The target was a Roadblock/LAMTOR2 domain-containing protein from unclassified Chloroflexota.

Target sequence: MALETTPVSIGITPELGSTEPWGILMEMGRLGGVATLVAFATGDASLYFSTGGGVIGGVTHENVVRAARHFVSTAQGYTDRMETVTTTPLPDPGKVRFYLLMPQGILAAKADEEALGKRRHELSPLFYAGQEVITELRLISEQRSRPN

Starting minibinder: QELIELLLELLEPIKNESLTSAELADKYSNIRSILKEELKEFLEKNEDKEEKEEVLDLFYDVYREWNRFLIDEELDEPAQ

Predicted complex (target, then binder):
Amino acid sequence: MALETTPVSIGITPELGSTEPWGILMEMGRLGGVATLVAFATGDASLYFSTGGGVIGGVTHENVVRAARHFVSTAQGYTDRMETVTTTPLPDPGKVRFYLLMPQGILAAKADEEALGKRRHELSPLFYAGQEVITELRLISEQRSRPN
Amino acid sequence: QELIELLLELLEPIKNESLTSAELADKYSNIRSILKEELKEFLEKNEDKEEKEEVLDLFYDVYREWNRFLIDEELDEPAQ
């Protein structure tokens, strides 16, 4: 359902024959559900929880835009480590799944979150590019919801 | 030394939950540009592999622990 977004639906018009990614998902599995980070080449990003709610970014937030575009750009360097998929299952607890949105389809990779976080995985740099997007989303969310 | 102190100043409140999310966001916002610049210079100038790995582990622990806490809270995971 979250993967029904198309390049046209978010204002991206891929060039005919383009191989540049237009977005990426990073899904982090837990026993209680899944957190899904979505970032697009436009710089828009959001973090969603399968239990409901989330943090919506927006292209007016410069730090989020910068981090999101960096995340998408970083993923382009890992396409030879990913495989083409037609289904996008949710990750098991402790697993991370990356879905790279290409004009021609979806590329995927998976890894243990612990290995990614300890920088013992070839995809660890991609994982931390995604973590930076989450951090920037958190910063704007805290600014929006300050009770004081 | 100065970089390590900044990283620990962020990391310890995250791990022991002594600051609210808003307080951590304020603290990080005030130092994030300095922290990133100091890390870049440290990695470019330092030749000690073990020290570089220790600093990188601390730097990434800040991101990982802070974001993990948010995700675990939203997904109602038990504290470990």
């Amino acid at each position: 359902m979250a993967l029904e977004t198309t390049p046209v639906s978010i204002g991206i018009t891929p060039e005919l024959g383009s191989t540049e990614p237009w977005g990426i998902l990073m899904e982090m599995g837990r026993l209680g559900g899944v957190a899904t980070l979505v970032a697009f080449a436009t710089g828009d990003a959001s973090l969603y929880f399968s239990t409901g709610g989330g943090v919506i970014g927006g292209v007016t937030h410069e730090n989020v835009v910068r981090a999101a575009r960096h995340f998408v750009s970083t993923a382009q360097g890992y396409t030879d480590r990913m495989e083409t998929v037609t289904t996008t299952p949710l990750p098991d607890p402790g697993k991370v799944r990356f879905y790279l949105l290409m004009p021609q389809g979806i590329l995927a990779a998976k890894a243990d979150e612990e290995a990614l976080g300890k920088r013992r995985h070839e995809l660890s740099p991609l994982f931390y590019a995604g973590q930076e997007v989450i951090t920037e989303l958190r910063l704007i969310s805290e600014q929006r919801s300050r009770p004081n | 030394q100065e970089l390590i102190e900044l990283l620990l100043e962020l990391l310890e409140p995250i791990k022991n939950e002594s600051l609210t999310s808003a307080e951590l966001a304020d603290k990080y916002s005030n130092i994030r540009s300095i922290l990133k610049e100091e890390l870049k210079e440290f990695l470019e100038k330092n030749e000690d592999k073990e020290e570089k790995e220790e600093v990188l582990d601390l730097f990434y622990d800040v991101y990982r622990e802070w974001n993990r806490f948010l995700i675990d809270e939203e997904l109602d995971e038990p504290a470990q």

All structures and binding changes here were predicted by computer, not measured.

## Round 1: W66K

W66K, in the binder's third helix, was expected to leave affinity about the same. The tryptophan had rested against target T135, R138 and L139, with a backbone hydrogen bond to R138. Lysine made only a hydrogen bond to T135, and binder Y28 also lost its packing. The large ring therefore seemed dispensable, but the starting design remained the current lead.

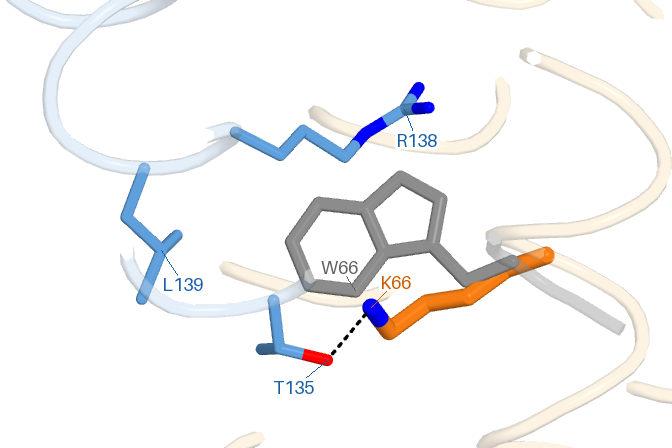
W66K beside target T135, R138 and L139, with the old side chain in gray, the new one in orange and target residues in blue. These views use one predicted model apiece and draw its polar contacts as dashes; the text counts only contacts that most of the models share.

## Round 2: D57Q

Predicted affinity hardly moved with D57Q, also in helix 3. Aspartate had formed a salt bridge with target R119, whereas neutral glutamine hydrogen-bonded to that arginine and to the backbone of target G117. Binder R64 also gained a hydrogen bond to target Y128. These bonds may have offset the lost charge pairing. The mutation was not kept.

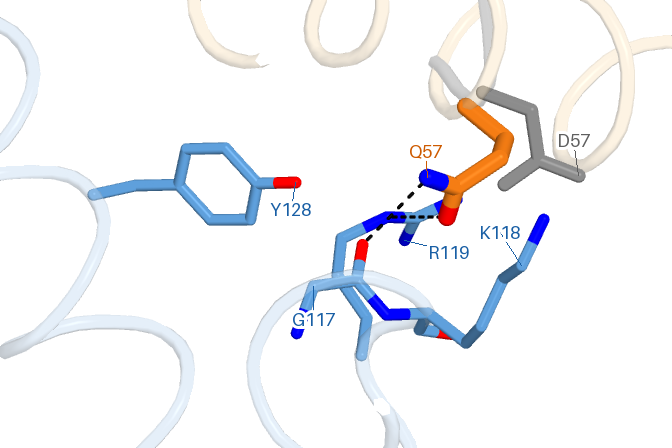
D57Q near target G117, R119 and Y128.

## Round 3: A25R, D72N, E74H

Together, A25R, D72N and E74H were expected to reduce affinity. In the current lead, A25 in helix 2 touched target E142, while in helix 3, D72 paired with target R30 and E74 contacted target F49 and T51. The variant could not be placed reliably on the target, so losing the R30 salt bridge was only one possible cause.

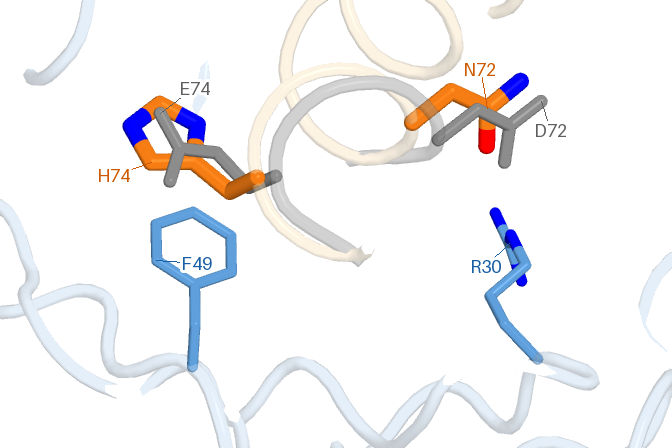
E74H and D72N with target R30 and F49.

## Round 4: R32M, K36I, L70V

A drop in affinity was predicted for R32M, K36I and L70V. The first two removed the positive charges in helix 2 that had paired with target E136 and E132, and the third shortened a leucine lying against target F49 and R138. No dependable binding arrangement emerged, but hydrophobic side chains were plausibly poor partners for those glutamates.

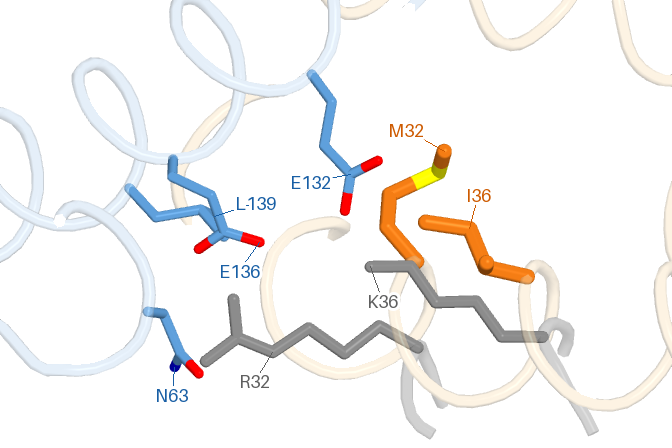
K36I and R32M, overlaid on the earlier design's pose, near target E132, E136 and L139.

## Round 5: K36H, R68D, I71F

K36H, R68D and I71F were expected to lower affinity as a set. Binder K36 had paired with target E132, R68 had grazed target R30, and I71 had nestled against target M28, R30 and A35. A mostly neutral histidine could have weakened the charge pair, or phenylalanine could have crowded its site, but the modelled complex was too uncertain to tell.

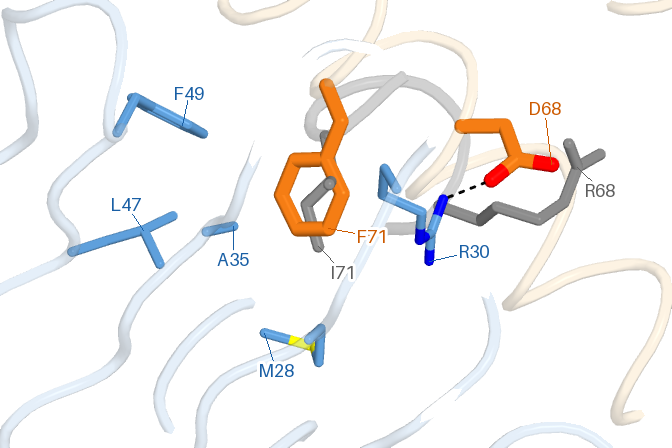
I71F and R68D around target M28, R30, A35 and F49.

## Round 6: D57W, R64Q, I71Y

Combining D57W, R64Q and I71Y reduced the expected affinity. Tryptophan could not reproduce the aspartate's salt bridge to target R119, glutamine replaced an arginine touching target G117, and position 71 again received a bulky ring. The new contacts were unresolved, and no single mutation could be blamed.

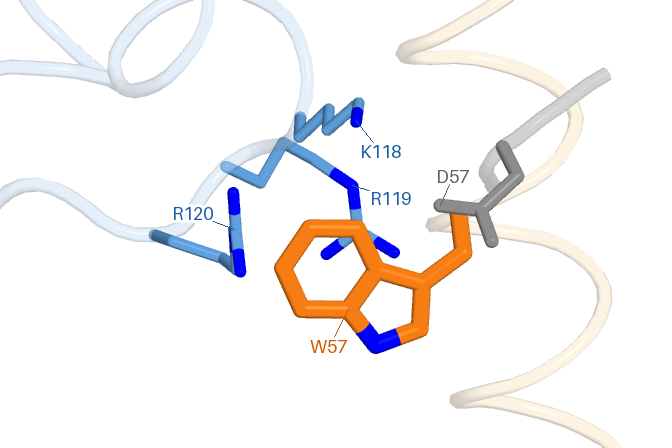
D57W, overlaid on the earlier design's pose, beside target K118, R119 and R120.

## Round 7: L75S

On its own, L75S was expected to reduce affinity. This leucine, late in helix 3, had covered a patch on the target's strands and an adjoining loop, formed by R30, G33, V34, F49 and T51. Small, polar serine probably could not bury that surface, although the variant's placement was uncertain. The starting design was still the current lead.

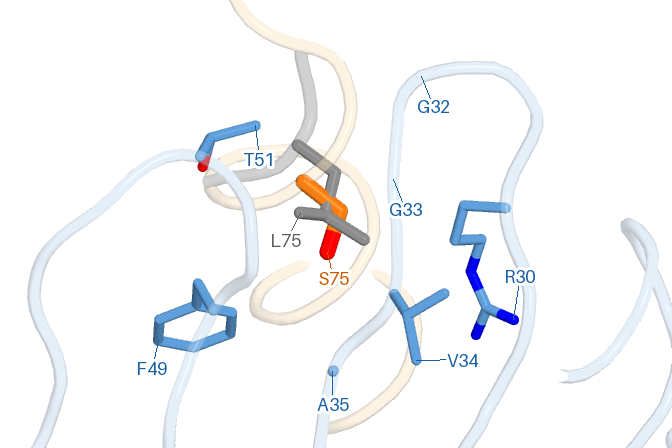
L75S facing target R30, G33, V34, F49 and T51.

## Round 8: Y60Q, R64Y, W66T, P78G

Y60Q, R64Y, W66T and P78G were together expected to enhance affinity. Where binder R64 had leaned on target G117, Y64 packed against E113, F127, Y128 and Q131 and hydrogen-bonded to E113. A ring tipped with a hydroxyl seemed well suited to this mix of aromatic and polar residues.

Binder Q60 kept the old tyrosine's contact with target Y128 and hydrogen-bonded to target R119, which also gained a salt bridge from binder D61. T66 traded the tryptophan's broad packing for a hydrogen bond to target R138, and position 78 had no lasting contact before or after. The credit could not be divided, and all four mutations entered the current lead.

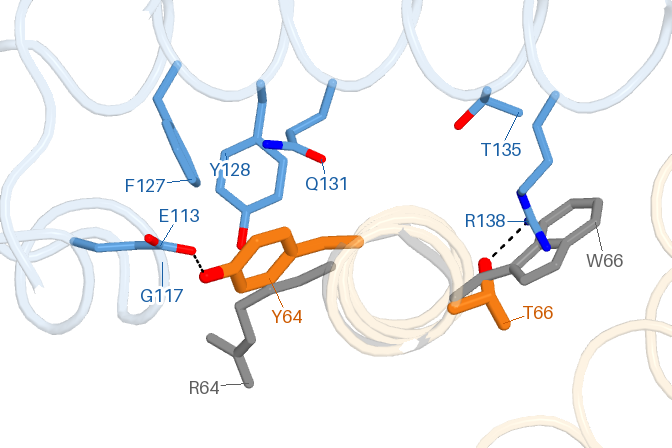
R64Y and W66T with target E113, F127, Y128, Q131 and R138.

## Round 9: R32Y

Predicted affinity rose with R32Y in helix 2. In the current lead, the arginine had only packed against target L139, its original salt bridge no longer present. Tyrosine kept that contact, added target T135 and hydrogen-bonded to target E136, which also gained a salt bridge from binder K36. The ring apparently covered more of the target helix while still offering the glutamate a polar partner. R32Y was carried forward.

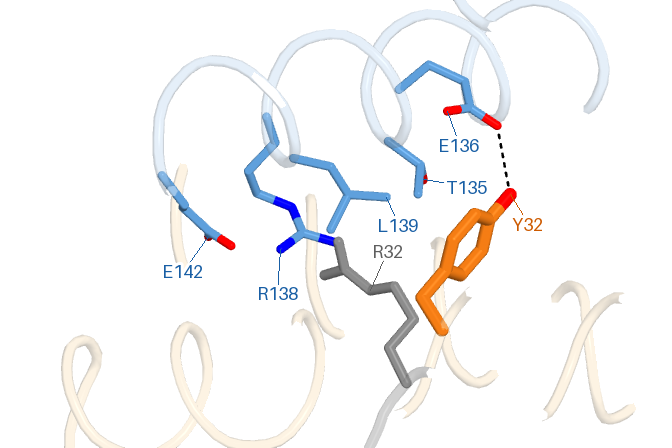
R32Y alongside target T135, E136 and L139.

## Round 10: L75G

L75G was expected to weaken affinity and was dropped. Glycine formed backbone hydrogen bonds with target G32 and G33, but the leucine's packing across target R30, G33, V34, F49 and T51 disappeared. As with serine, the result suggested that this site needed a substantial nonpolar side chain.

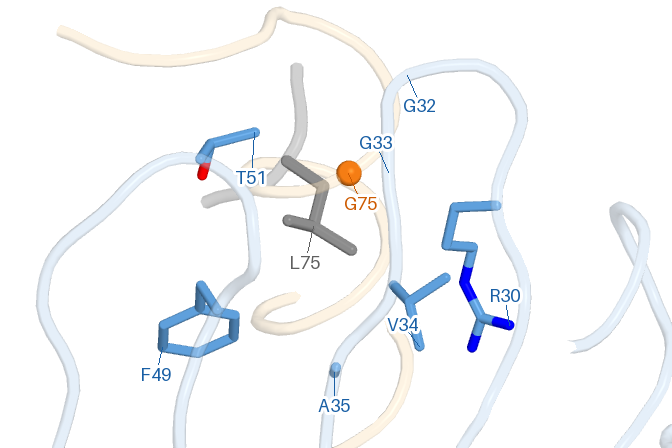
L75G next to target G32, G33, V34 and F49.

## Round 11: E77D

E77D made no appreciable difference to expected affinity. Neither glutamate nor the shorter aspartate held a consistent contact with the target from this end of helix 3. Packing of binder Y28 against target R138 and of binder Y64 against target G117 lapsed, apparently at little cost. The current lead kept E77.

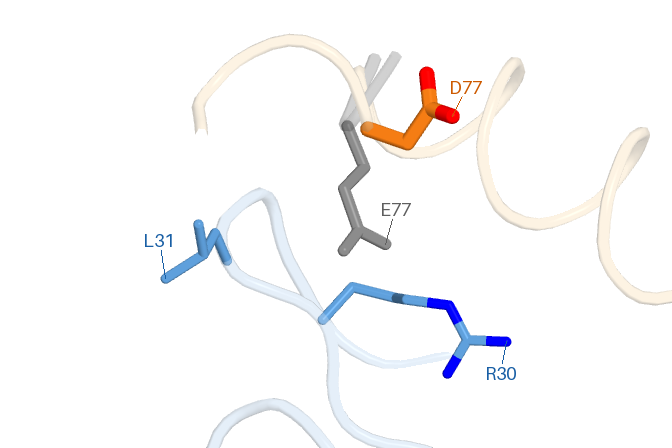
E77D with target R30 and L31.

## Round 12: N30Q, D57Q, R68E, L75K

N30Q, D57Q, R68E and L75K were expected to reduce affinity sharply. Binder N30 and R68 had only skimmed the target, and D57Q had been tolerated alone in the starting design. That made L75K a reasonable suspect, since it put a charge where leucine had covered target V34 and F49. Without a trustworthy model of the complex, the other mutations could not be cleared.

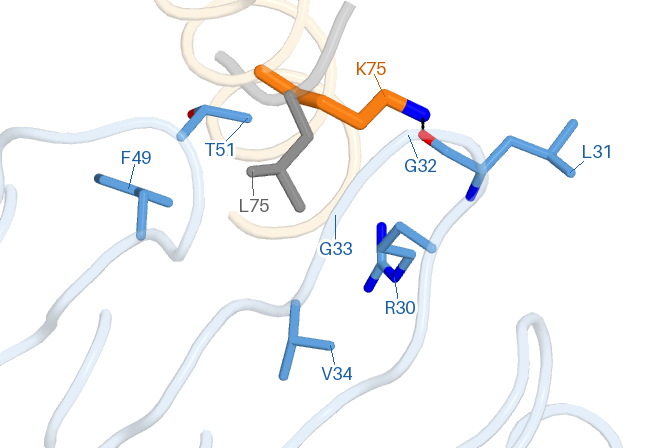
L75K near target R30, G33, V34 and F49.

## Round 13: D57N, D61Y, N67L, D72E

A large loss of affinity was predicted for D57N, D61Y, N67L and D72E. The first two removed both acidic partners of target R119. Leucine could not replace the side-chain hydrogen bonds that binder N67 had made to target Q131, T135 and R138, and D72E lengthened the partner of target R30. The variant's binding geometry was unclear, but giving up so much polar pairing probably contributed.

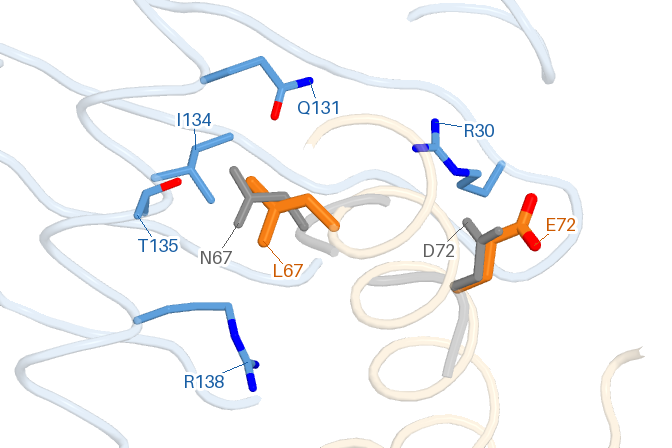
N67L and D72E with target R30, Q131, T135 and R138.

## Round 14: Y32H, E74W, L75S

With Y32H, E74W and L75S, expected affinity fell steeply. Binder H32 retained contacts with target E136 and L139 but lost T135. W74 extended from target F49 onto G33 and V34 and hydrogen-bonded to T51, while S75 only touched target R30 and bonded to the backbone of G32. Tryptophan thus took over part of the leucine's patch, yet that apparently could not make up for the other changes.

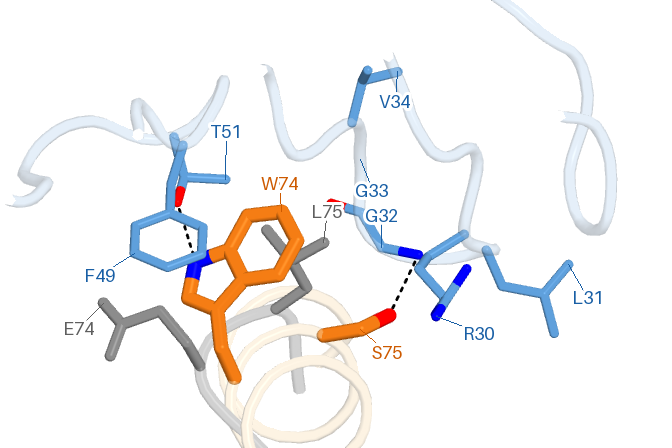
L75S and E74W around target R30, G33, V34, F49 and T51.

## Round 15: R68E

R68E alone was expected to reduce affinity. The arginine had sat at the edge of the interface, brushing target R30 and E113, and glutamate only brushed R30. The direct contacts did not explain the result, though longer-range repulsion from target E113 was possible. R68 stayed.

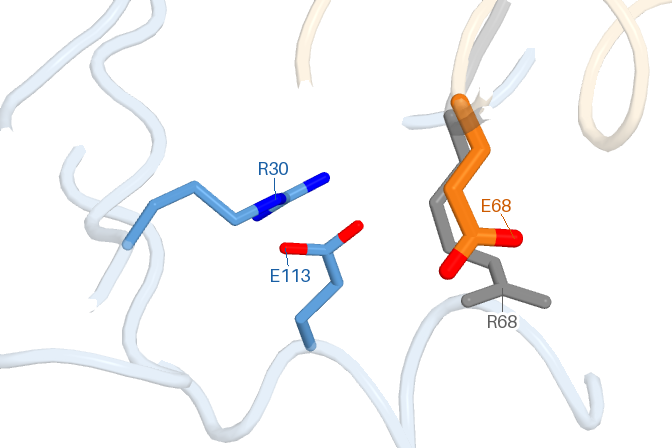
R68E with target R30 and E113.

## Round 16: A25R, E74H, L75I

The trio of A25R, E74H and L75I was expected to enhance affinity, and the variant became the current lead. Alanine had scarcely reached target E142, whereas R25 packed against it and formed a salt bridge. H74 stayed against target F49 and added a hydrogen bond to the backbone of G52. I75 preserved nonpolar coverage of the leucine's patch, gaining target G32 and losing T51.

Elsewhere, binder S29 gained a hydrogen bond to target R138, and binder K36 a salt bridge to target E132. A25R and E74H had also appeared in round 3, which cast suspicion on their companion there, D72N, although the surrounding design had since changed.

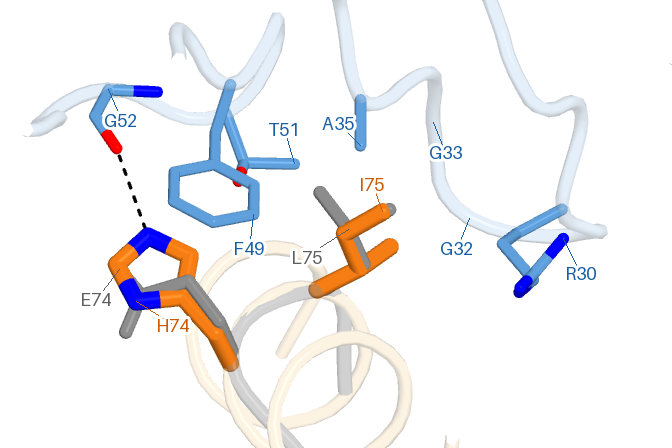
L75I and E74H beside target R30, G32, F49 and G52.

## Round 17: K36Y, D57E, Y64G

Affinity was predicted to decline with K36Y, D57E and Y64G. Binder Y36 gave up the lysine's salt bridges to target E132 and E136 and only grazed target R66. E57 still contacted target R119, but without a salt bridge. G64 lost nearly everything the tyrosine had touched, keeping just a faint contact with target Q131. Any of these losses could have mattered, and the set was discarded.

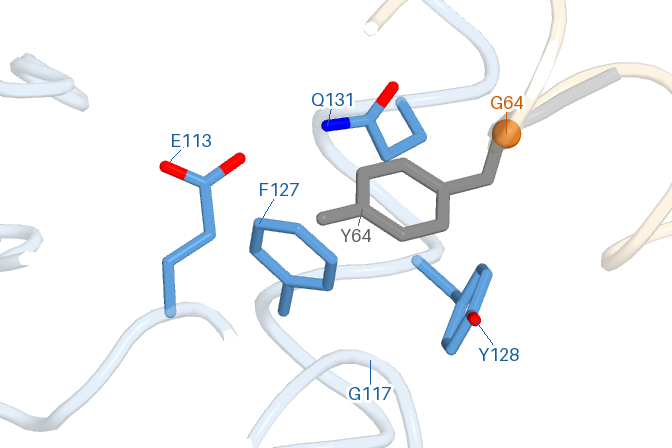
Y64G opposite target E113, F127, Y128 and Q131.

## Round 18: I14V

I14V, in helix 1, was expected to enhance affinity and joined the current lead. Neither isoleucine nor the smaller valine made a sustained contact with the target, so the interface offered no explanation. An adjustment in the binder's own packing was conceivable.

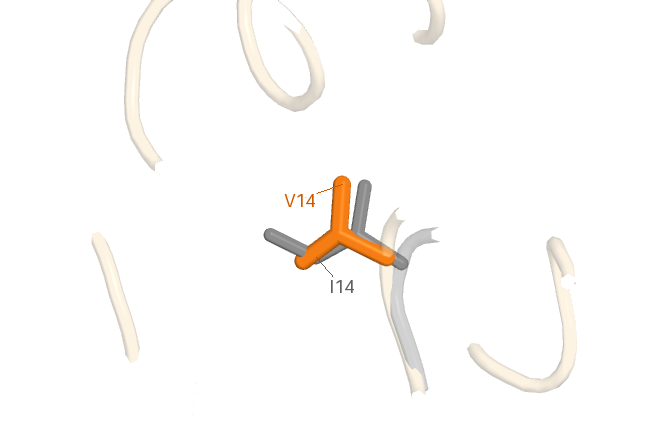
I14V in the binder, with no target residue close enough to draw.

## Round 19: S29R, F59Y, D72N

S29R, F59Y and D72N brought a large reduction in expected affinity. Serine had hydrogen-bonded to target R138 and E142, whereas R29 lost those bonds and put a positive charge near target R146. N72 replaced the salt bridge to target R30 with a hydrogen bond, and position 59 had no regular contact in either form. Binder N30 also lost its bond to target R146, and binder K36 its pairing with target E132. Repulsion and weaker charge pairing were plausible causes, and none of the mutations was kept.

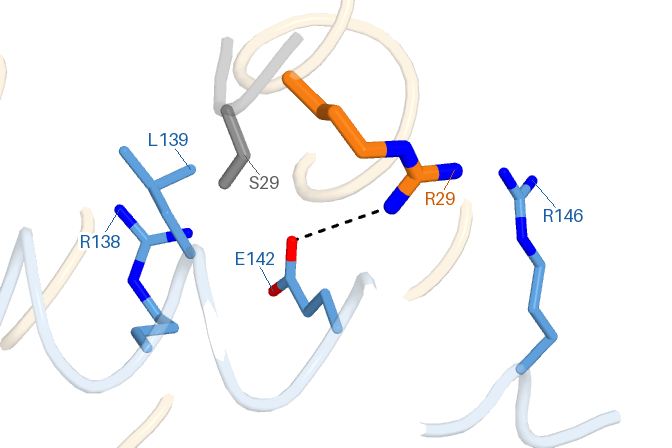
S29R among target R138, L139, E142 and R146.

## What this target wants from a binder

The best design came from round 18 and was expected to have far higher affinity than the start, with a confidently predicted interface. It carried I14V, A25R, R32Y, Y60Q, R64Y, W66T, E74H, L75I and P78G.

Final sequence: QELIELLLELLEPVKNESLTSAELRDKYSNIYSILKEELKEFLEKNEDKEEKEEVLDLFQDVYYETNRFLIDEHIDEGAQ

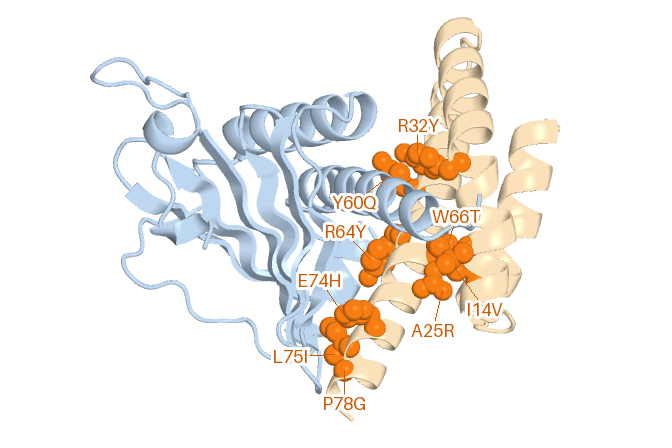
The final complex, with the target in pale blue, the binder in pale orange and side chains that differ from the start as orange spheres.

Along binder helix 2, the predictions favored tyrosine at 32 against target T135, E136 and L139. They also favored designs with positive charges at 25 and 36 facing the target's glutamates, and a small hydrogen-bonding residue at 29.

Along helix 3, the favored designs surrounded target R119 with D57, Q60 and D61, laid Y64 against target F127 and Y128, and kept the hydrogen bonds of N67. Aliphatic side chains at 70 and 71, aspartate at 72 for target R30, and histidine at 74 beside target F49 continued that face. Most of these preferences came from grouped mutations. The evidence was more direct at 75, where serine and glycine each lowered predicted affinity, while leucine or isoleucine covered the patch around target V34 and F49.

The predictions argued against shrinking binder position 75 or reversing the charge at 68. More tentatively, they disfavored lysine at 75, aromatic rings at 71, arginine at 29, and removing the charges at 36 and 72.